The target was the Ada DNA repair metal-binding domain-containing protein.

Target sequence: MTPARTYTLLSAAGSYSSTTPGTLGGHRRSRIYGRLDCPSALRAIARGGYVQHRVFFADESTAVEAGYRPCGVCMREAYAAWKRAAR

Starting minibinder: MKELFNKDSSEIIIIFKSKKSKKEYRIKPPISEEELKKIIGKGSYVFIWDGKKWIPLHLIEQASSLDNAIEELLEKYSKYKAKKIMIIINN

Here is the predicted structure of the unmutated complex.
Amino acid sequence: MTPARTYTLLSAAGSYSSTTPGTLGGHRRSRIYGRLDCPSALRAIARGGYVQHRVFFADESTAVEAGYRPCGVCMREAYAAWKRAAR
Amino acid sequence: MKELFNKDSSEIIIIFKSKKSKKEYRIKPPISEEELKKIIGKGSYVFIWDGKKWIPLHLIEQASSLDNAIEELLEKYSKYKAKKIMIIINN
């Protein structure tokens, strides 16, 4: 039996190892979360200085609980709801 | 010493990128597993070229170990019948 691969994810309690990969990415400095393939995130990686701040979440509720808000580019509906709630 | 991508005509493109500079290196396979681990371990983001588009390998950046990262890369390279690998290292 081959050992399961593990992934380093983030929660409100800190980093942890999981056998299930994260479904969302985030940026530790801006506190924004979004899709792993978000075009804004990929452009930032290409420009440099981004990868060292990149974090991963199991799901949206984990990201929100950790204090991240949705990306206005790739999570438009969630972002609109977040903005309305912030009023 | 294990050599990877031994019979491939593909190319490995390594880009060291900061906000102020970019340095690009192109390596023809084969590459030793140890050399590839050193490159990926610098905090990298990895793409593979499937002949039509660059596919980001998000699981590599989440991998808890370099062994896991290499296994993931090899699996996806084979699955997508990749032609090239691009590794971006942000410093």
């Amino acid at each position: 039996m081959t050992p399961a691969r593990t992934y380093t994810l983030l929660s409100a309690a800190g980093s942890y190892s999981s056998t299930t990969p994260g479904t969302l990415g985030g940026h530790r400095r801006s506190r924004i979360y979004g899709r792993l393939d978000c075009p804004s995130a990929l452009r930032a990686i290409a420009r440099g200085g981004y990868v060292q701040h990149r974090v991963f979440f199991a799901d949206e509720s984990t990201a929100v609980e950790a204090g991240y808000r949705p990306c206005g580019v790739c999570m438009r509906e969630a972002y609109a709801a977040w903005k309305r709630a912030a009023r | 010493m294990k050599e990877l991508f031994n019979k491939d005509s593909s190319e490995i493109i390594i880009i060291f990128k900061s906000k102020k500079s970019k340095k690009e290196y192109r390596i023809k396979p084969p590459i030793s597993e140890e050399e590839l681990k050193k490159i990926i371990g610098k905090g990298s983001y990895v793409f593979i070229w499937d002949g039509k588009k660059w596919i980001p390998l998000h699981l590599i950046e989440q991998a808890s170990s370099l062994d896991n990262a290499i296994e993931e890369l090899l699996e996806k390279y084979s699955k997508y019948k990749a032609k090239k690998i691009m590794i971006i290292i942000n410093n």

All structures and outcomes here were computed, and none was tested by experiment.

Following Ile88Leu + Asn90His, the binder was predicted to bind less tightly than the starting design. Its Asn90, on the fifth strand, had hydrogen-bonded to the target backbone at Ile45, Gly49, Tyr50 and Val51. Histidine kept only the bond to Ile45, suggesting that the ring fitted this loop less well than a small amide, while binder position 88 stayed peripheral. The starting design remained the parent sequence, the best so far and the basis for further mutations.

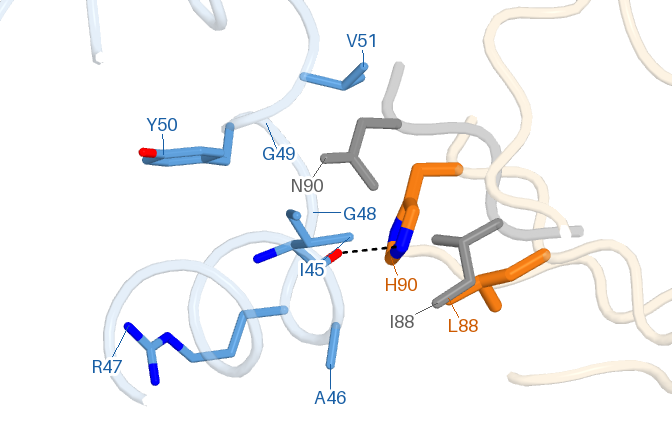
Ile88Leu + Asn90His beside target Ile45 through Val51, with old side chains gray, new ones orange and target residues blue. Dashes in these pictures mark polar contacts in a single prediction; the description keeps to bonds found in a majority of the models.

With Tyr45Trp + Ala63Val, the modelled binder held the target far less firmly. Binder Tyr45, on the third strand, had rested against the target's hydrophobic Leu42, Ile45 and Val51, while binder loop residue Ala63 only grazed the surface. No reliable complex emerged, so crowding by either larger side chain was only a possibility.

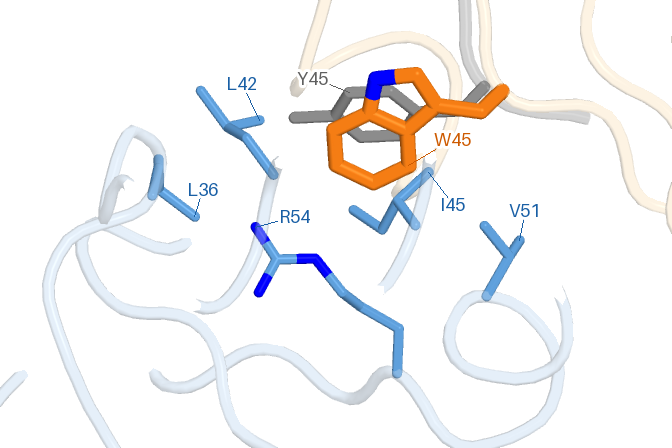
Tyr45Trp near target Leu42, Ile45 and Val51.

For Lys17Ile + Ser64Lys, the predicted change in binding was a large decrease, and the binder could not be placed with confidence. In the parent sequence, Lys17 on the first strand had bonded to the backbone of target Arg47, and the binder's loop residue Ser64 had hydrogen-bonded along target Thr6, Tyr7 and Thr8. Either polar attachment may have been disrupted.

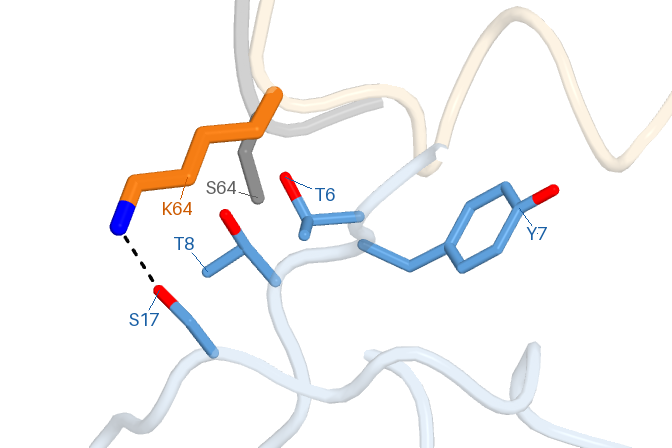
Ser64Lys beside target Thr6, Tyr7 and Thr8.

With Leu59Ile + Glu61Trp + Glu75Asp in place, the binder appeared to underperform the parent sequence in the prediction. On its second helix, Ile59 still lay against target Tyr7 and Pro21, and on its third, Asp75 preserved the salt bridge to target Arg5. Trp61 touched target Phe56 but gave up the salt bridge to Arg54, making it the likeliest, though unproven, cause.

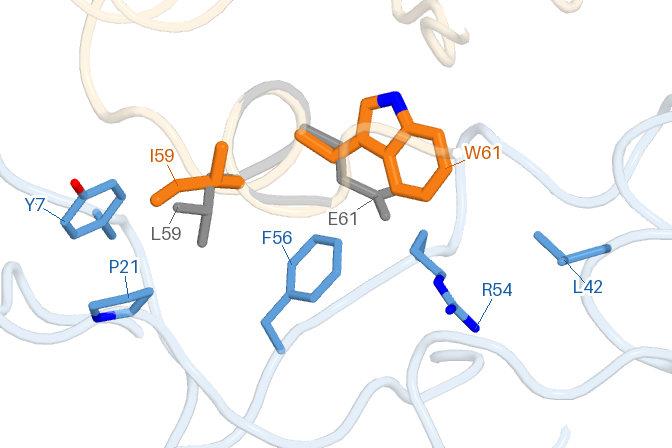
Leu59Ile + Glu61Trp with target Tyr7, Pro21, Arg54 and Phe56.

With Leu59Arg + Asn90Met in place, predicted binding fell sharply, leaving no dependable structure. Arginine brought charge to the position facing target Tyr7 and Pro21, and methionine lacked the amide that had gripped the target backbone. Either mismatch could have contributed.

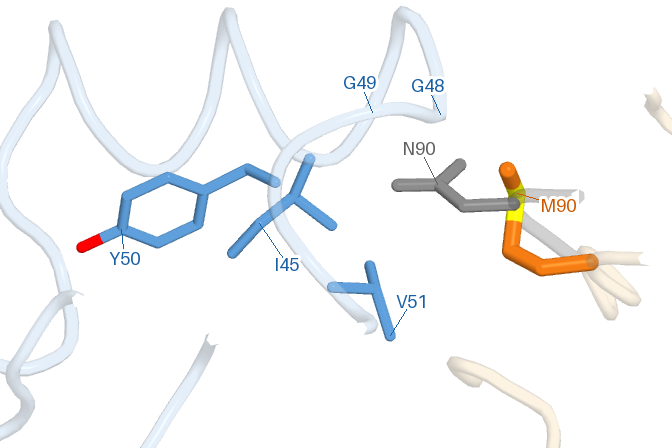
Asn90Met near target Ile45 and Gly48 through Val51.

With Tyr45Trp + His58Phe, the binder plausibly bound worse, according to the prediction. Its His58, on the second helix, had hydrogen-bonded to the backbone of target Leu36. Phenylalanine lay against target Leu36 and Asp37 but had no ring nitrogen to make that bond. Meanwhile, binder Trp45 and Asn90 both lost their packing against target Val51.

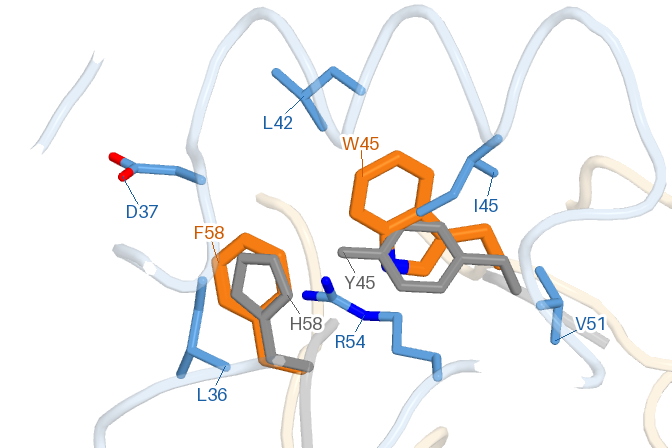
Tyr45Trp + His58Phe with target Leu36, Asp37, Leu42, Ile45 and Val51.

Following Glu72Lys + Asn90Gln, the binder was expected to bind far less tightly, and its placement became uncertain. Glu72, on its third helix, had formed a salt bridge with target Arg5, which lysine would tend to repel. Glutamine retained an amide, but its extra carbon may have misaligned the hydrogen bonds.

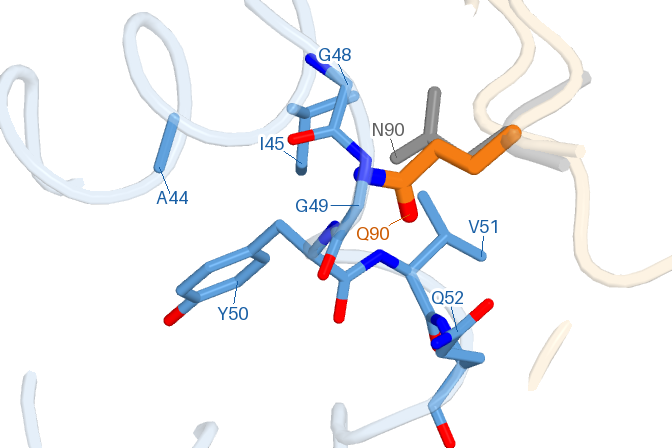
Asn90Gln, overlaid on the parent's pose, near target Ile45 and Gly48 through Gln52.

With Ser64Lys + Glu71Val, the modelled binder held the target much less firmly and found no convincing position. Glu71, on its third helix, had barely reached target Arg5. Suspicion therefore fell on Ser64Lys, which again put a positive charge near that arginine, although it was never tested alone.

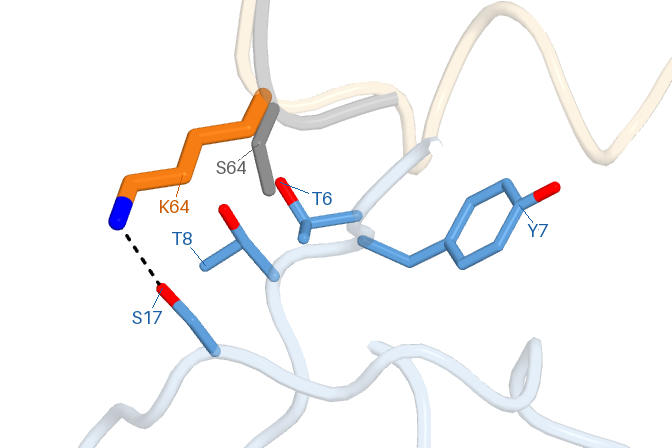
Ser64Lys with target Thr6, Tyr7, Thr8 and Ser17.

For His58Met + Gln62Met, the computed effect was a steep drop in binding, without a trustworthy complex. Binder Gln62, on the second helix, had nestled against target Tyr7 and Phe56 and bonded to the backbone of Gly22, while its main chain paired with target Thr8. Methionines could offer packing, but probably could not replace the side-chain hydrogen bonds at either position.

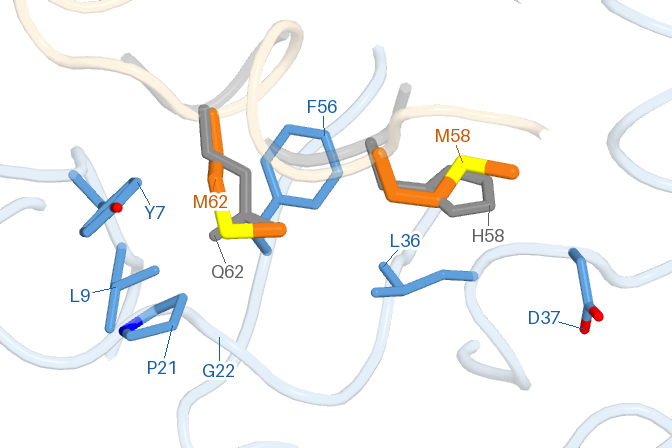
His58Met + Gln62Met among target Tyr7, Gly22, Leu36 and Phe56.

With Lys17Ser + Gln62Trp + Glu72Tyr in place, the binder was predicted to fall far short of the parent sequence. The mutations shortened the side chain reaching target Arg47, added bulk beside target Tyr7 and removed a charge partner of target Arg5. No reliable structure was available to separate these effects.

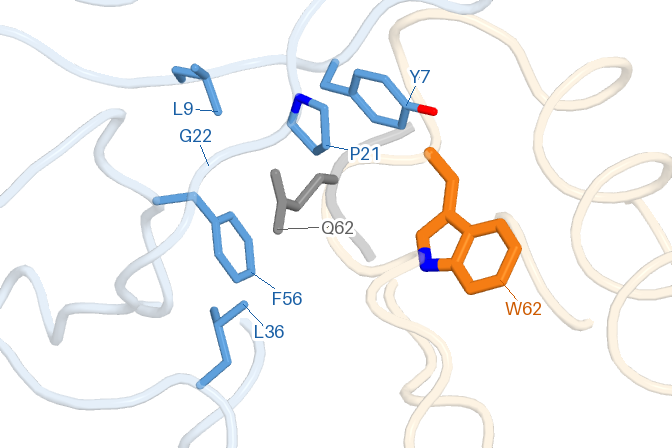
Gln62Trp, overlaid on the parent's pose, among target Tyr7, Pro21, Gly22 and Phe56.

With Glu61Ala + Glu71Leu in place, predicted binding rose greatly. Binder Ala61 kept contact with target Phe56 but surrendered the salt bridge to Arg54, and binder Leu71 only brushed target Arg5. Elsewhere, binder Tyr45 left target Leu42 and hydrogen-bonded to Arg54, while binder Glu72 gained packing against target Arg5 and a hydrogen bond to Tyr7.

A small residue at position 61 may have let the surfaces settle together, which would also fit the earlier setback with tryptophan. Neither mutation could be credited alone, but the salt bridge was evidently dispensable. This design became the parent sequence.

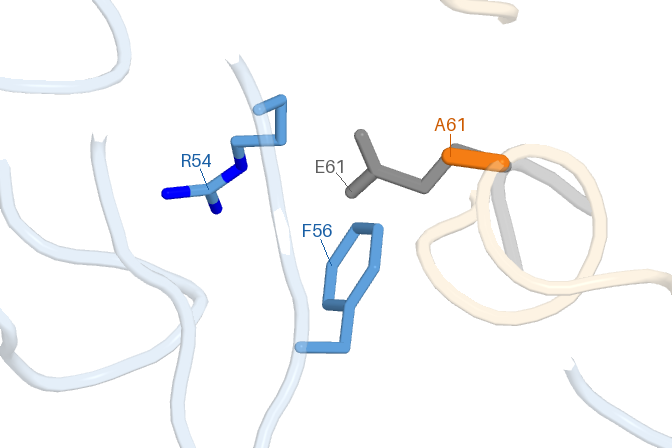
Glu61Ala beside target Arg54 and Phe56.

With Glu72Tyr + Ile88Tyr, the prediction pointed to much worse binding than the new parent sequence. Binder Tyr88 gained packing against target Ile45 and Ala46, but Tyr72 lost the salt bridge to target Arg5 and the bond to Tyr7. The bond from binder Tyr45 to target Arg54 also disappeared. Extra hydrophobic contact apparently did not repay these polar losses.

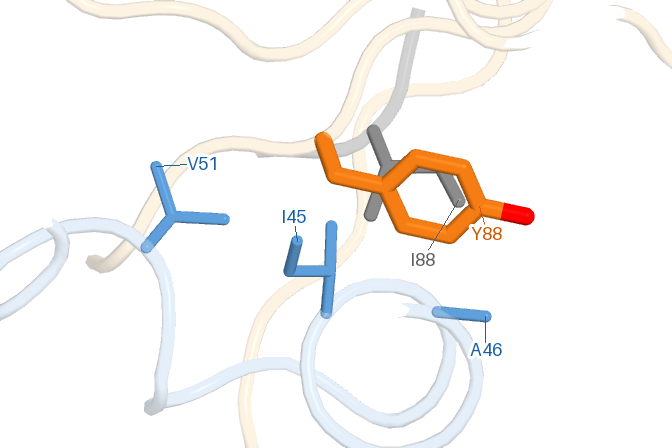
Ile88Tyr near target Ile45, Ala46 and Val51.

Following Gly43Tyr + Ala61Trp + Leu71Trp, the binder was predicted to bind far less tightly, with no well-defined complex. Its loop residue Gly43 and helical Leu71 had been peripheral, whereas Ala61 sat against target Phe56. The result fitted limited room at position 61, though any of the new rings could have interfered.

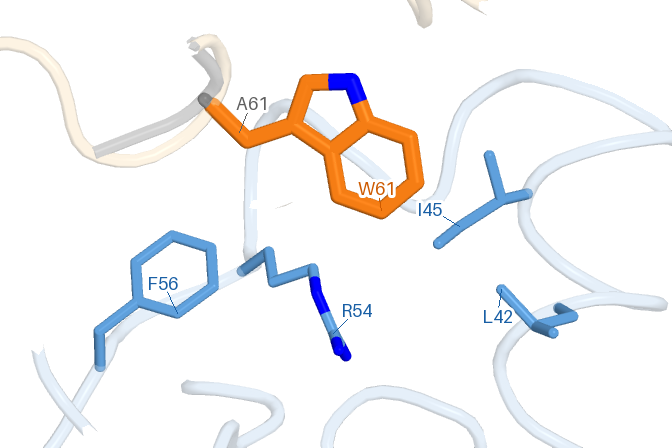
Ala61Trp among target Leu42, Ile45, Arg54 and Phe56.

With Gly43Met + Gln62Trp + Ile88Leu, the modelled binder held the target far less firmly, and its orientation was unresolved. Of the replaced residues, only Gln62 had been closely engaged. Losing its fit against target Tyr7, Gly22 and Phe56 was thus a reasonable, unconfirmed explanation.

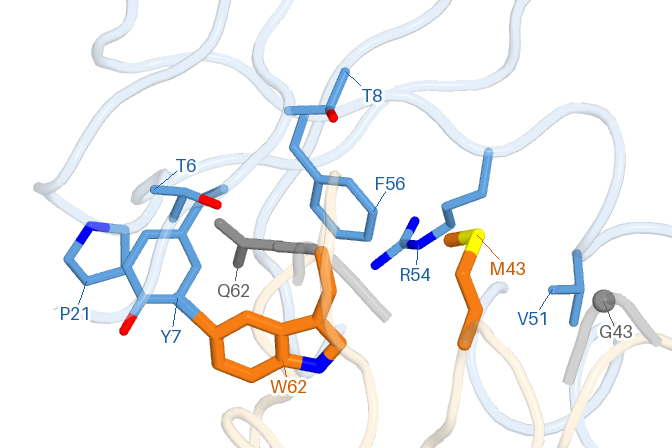
Gly43Met + Gln62Trp with target Tyr7, Thr8, Val51 and Phe56.

For Tyr45Trp + Asn91Asp, the predicted change was a large decrease in binding. Binder Trp45 covered target Ile45, Val51, Arg54 and Phe56 as tyrosine had, but lost the hydrogen bond to Arg54, hinting that the hydroxyl mattered. The binder's terminal residue also lost its faint contact with target Gln52, and its Lys17 stopped packing against target Arg47.

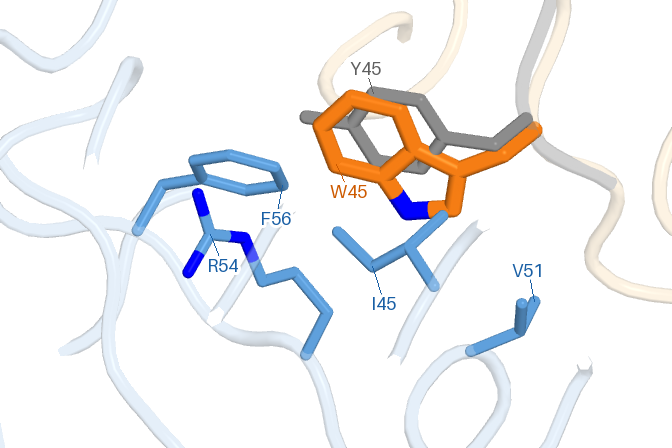
Tyr45Trp against target Ile45, Val51, Arg54 and Phe56.

With His58Met + Gln62Ser + Glu72Asp in place, the computed design badly underperformed the parent sequence and could not be positioned reliably. Methionine lacked the polar ring that had faced target Leu36. Serine and aspartate kept polarity and charge, respectively, but may have been too short to reach target Gly22 and Tyr7.

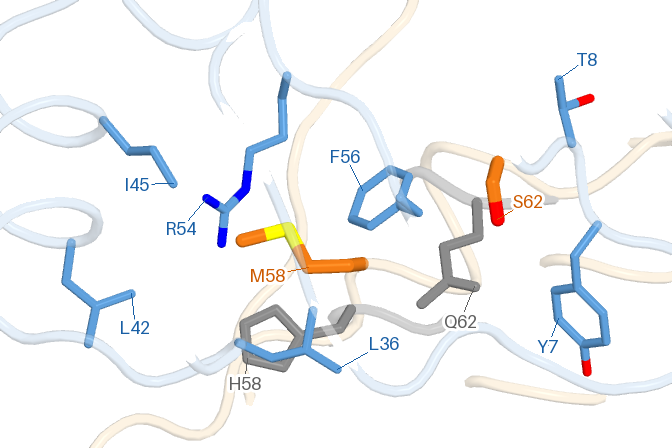
His58Met + Gln62Ser near target Tyr7, Thr8, Leu36 and Phe56.

With Pro56Leu + Asn90Ser in place, predicted binding fell steeply. On the binder's fourth strand, Leu56 touched target Leu42 just as proline had. Ser90, however, bonded only to the backbone of target Gly48, abandoning Ile45, Tyr50 and Val51. This again suggested that asparagine's reach and amide suited the site.

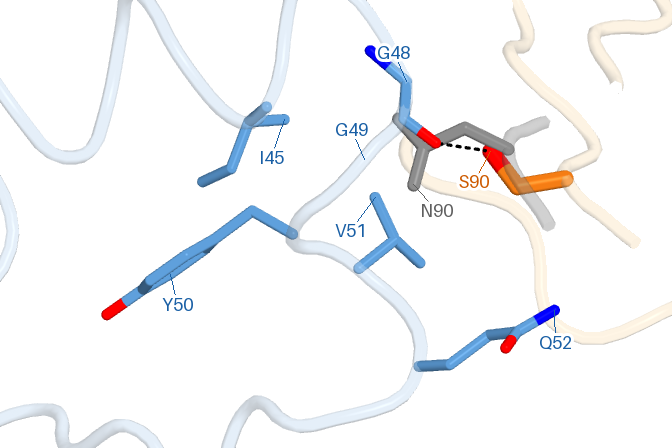
Asn90Ser beside target Ile45 and Gly48 through Gln52.

With Leu59Ile + Ser64Glu + Asn91Ile, the binder plausibly bound better, according to the prediction. Its Glu64 kept the main-chain pairing and hydrogen bonding with target Thr6. It traded serine's bonds to target Tyr7 and Thr8 for a bond to Ser17 and packing against Tyr7. Binder Ile59 preserved leucine's contacts, and Ile91 made no lasting contact.

Position 64 was the likeliest source of the gain, although it was not isolated. Since a long side chain fitted here, lysine's earlier trouble may have reflected charge more than size. All three mutations entered the parent sequence.

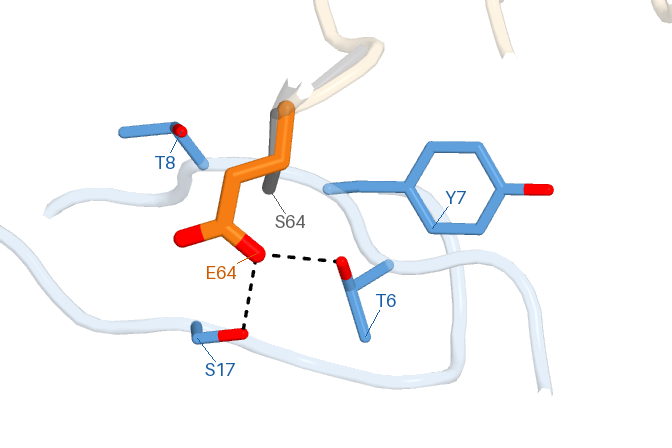
Ser64Glu with target Thr6, Tyr7, Thr8 and Ser17.

Following Tyr45Gln + Glu72Lys + Glu75Arg, the binder was expected to bind far less tightly, and no credible complex emerged. Both acidic partners of target Arg5 became positive, and the ring covering target Ile45, Val51 and Phe56 was removed. Repulsion and lost packing were both possible causes, and the mutations were not kept.

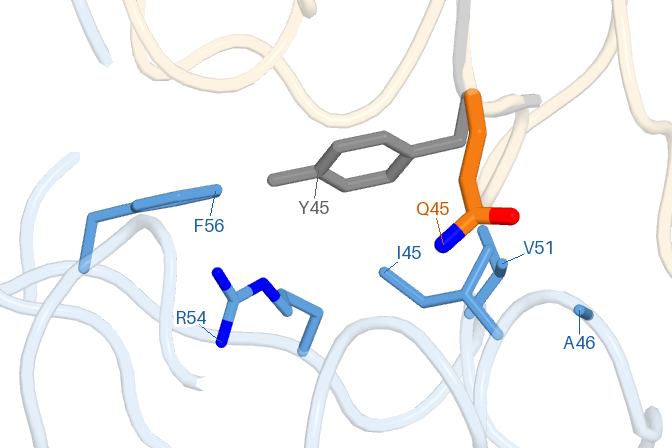
Tyr45Gln, overlaid on the parent's pose, near target Ile45, Val51, Arg54 and Phe56.

The best design overall carried Leu59Ile + Glu61Ala + Ser64Glu + Glu71Leu + Asn91Ile. It had a confidently modelled interface and was predicted to bind far better than the starting design.

Final sequence: MKELFNKDSSEIIIIFKSKKSKKEYRIKPPISEEELKKIIGKGSYVFIWDGKKWIPLHIIAQAESLDNAILELLEKYSKYKAKKIMIIINI

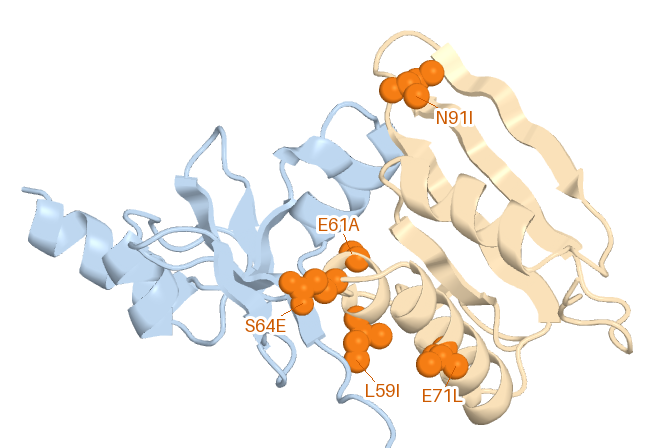
The final complex, with the target pale blue, the binder pale orange and side chains that differ from the start as orange spheres.

The predictions favored a binder that met the target's exposed backbone with well-fitted polar side chains: Asn90 at target Ile45 and Gly49 through Val51, Gln62 at target Gly22, His58 at target Leu36 and Lys17 at target Arg47. They also favored acidic Glu72 and Glu75 around target Arg5, and Glu64 reaching target Thr6 and Ser17. For packing, the preferred binder had Tyr45 on the hydrophobic patch with a hydrogen bond to target Arg54, a small Ala61 against target Phe56, and isoleucine or leucine at position 59 against target Tyr7 and Pro21.

The predictions disfavored designs with positive charge at binder positions 59, 64, 72 or 75, tryptophan at 45, 61 or 62, or any tested replacement of Asn90. Because every design combined mutations, each of these single-position preferences remained an inference.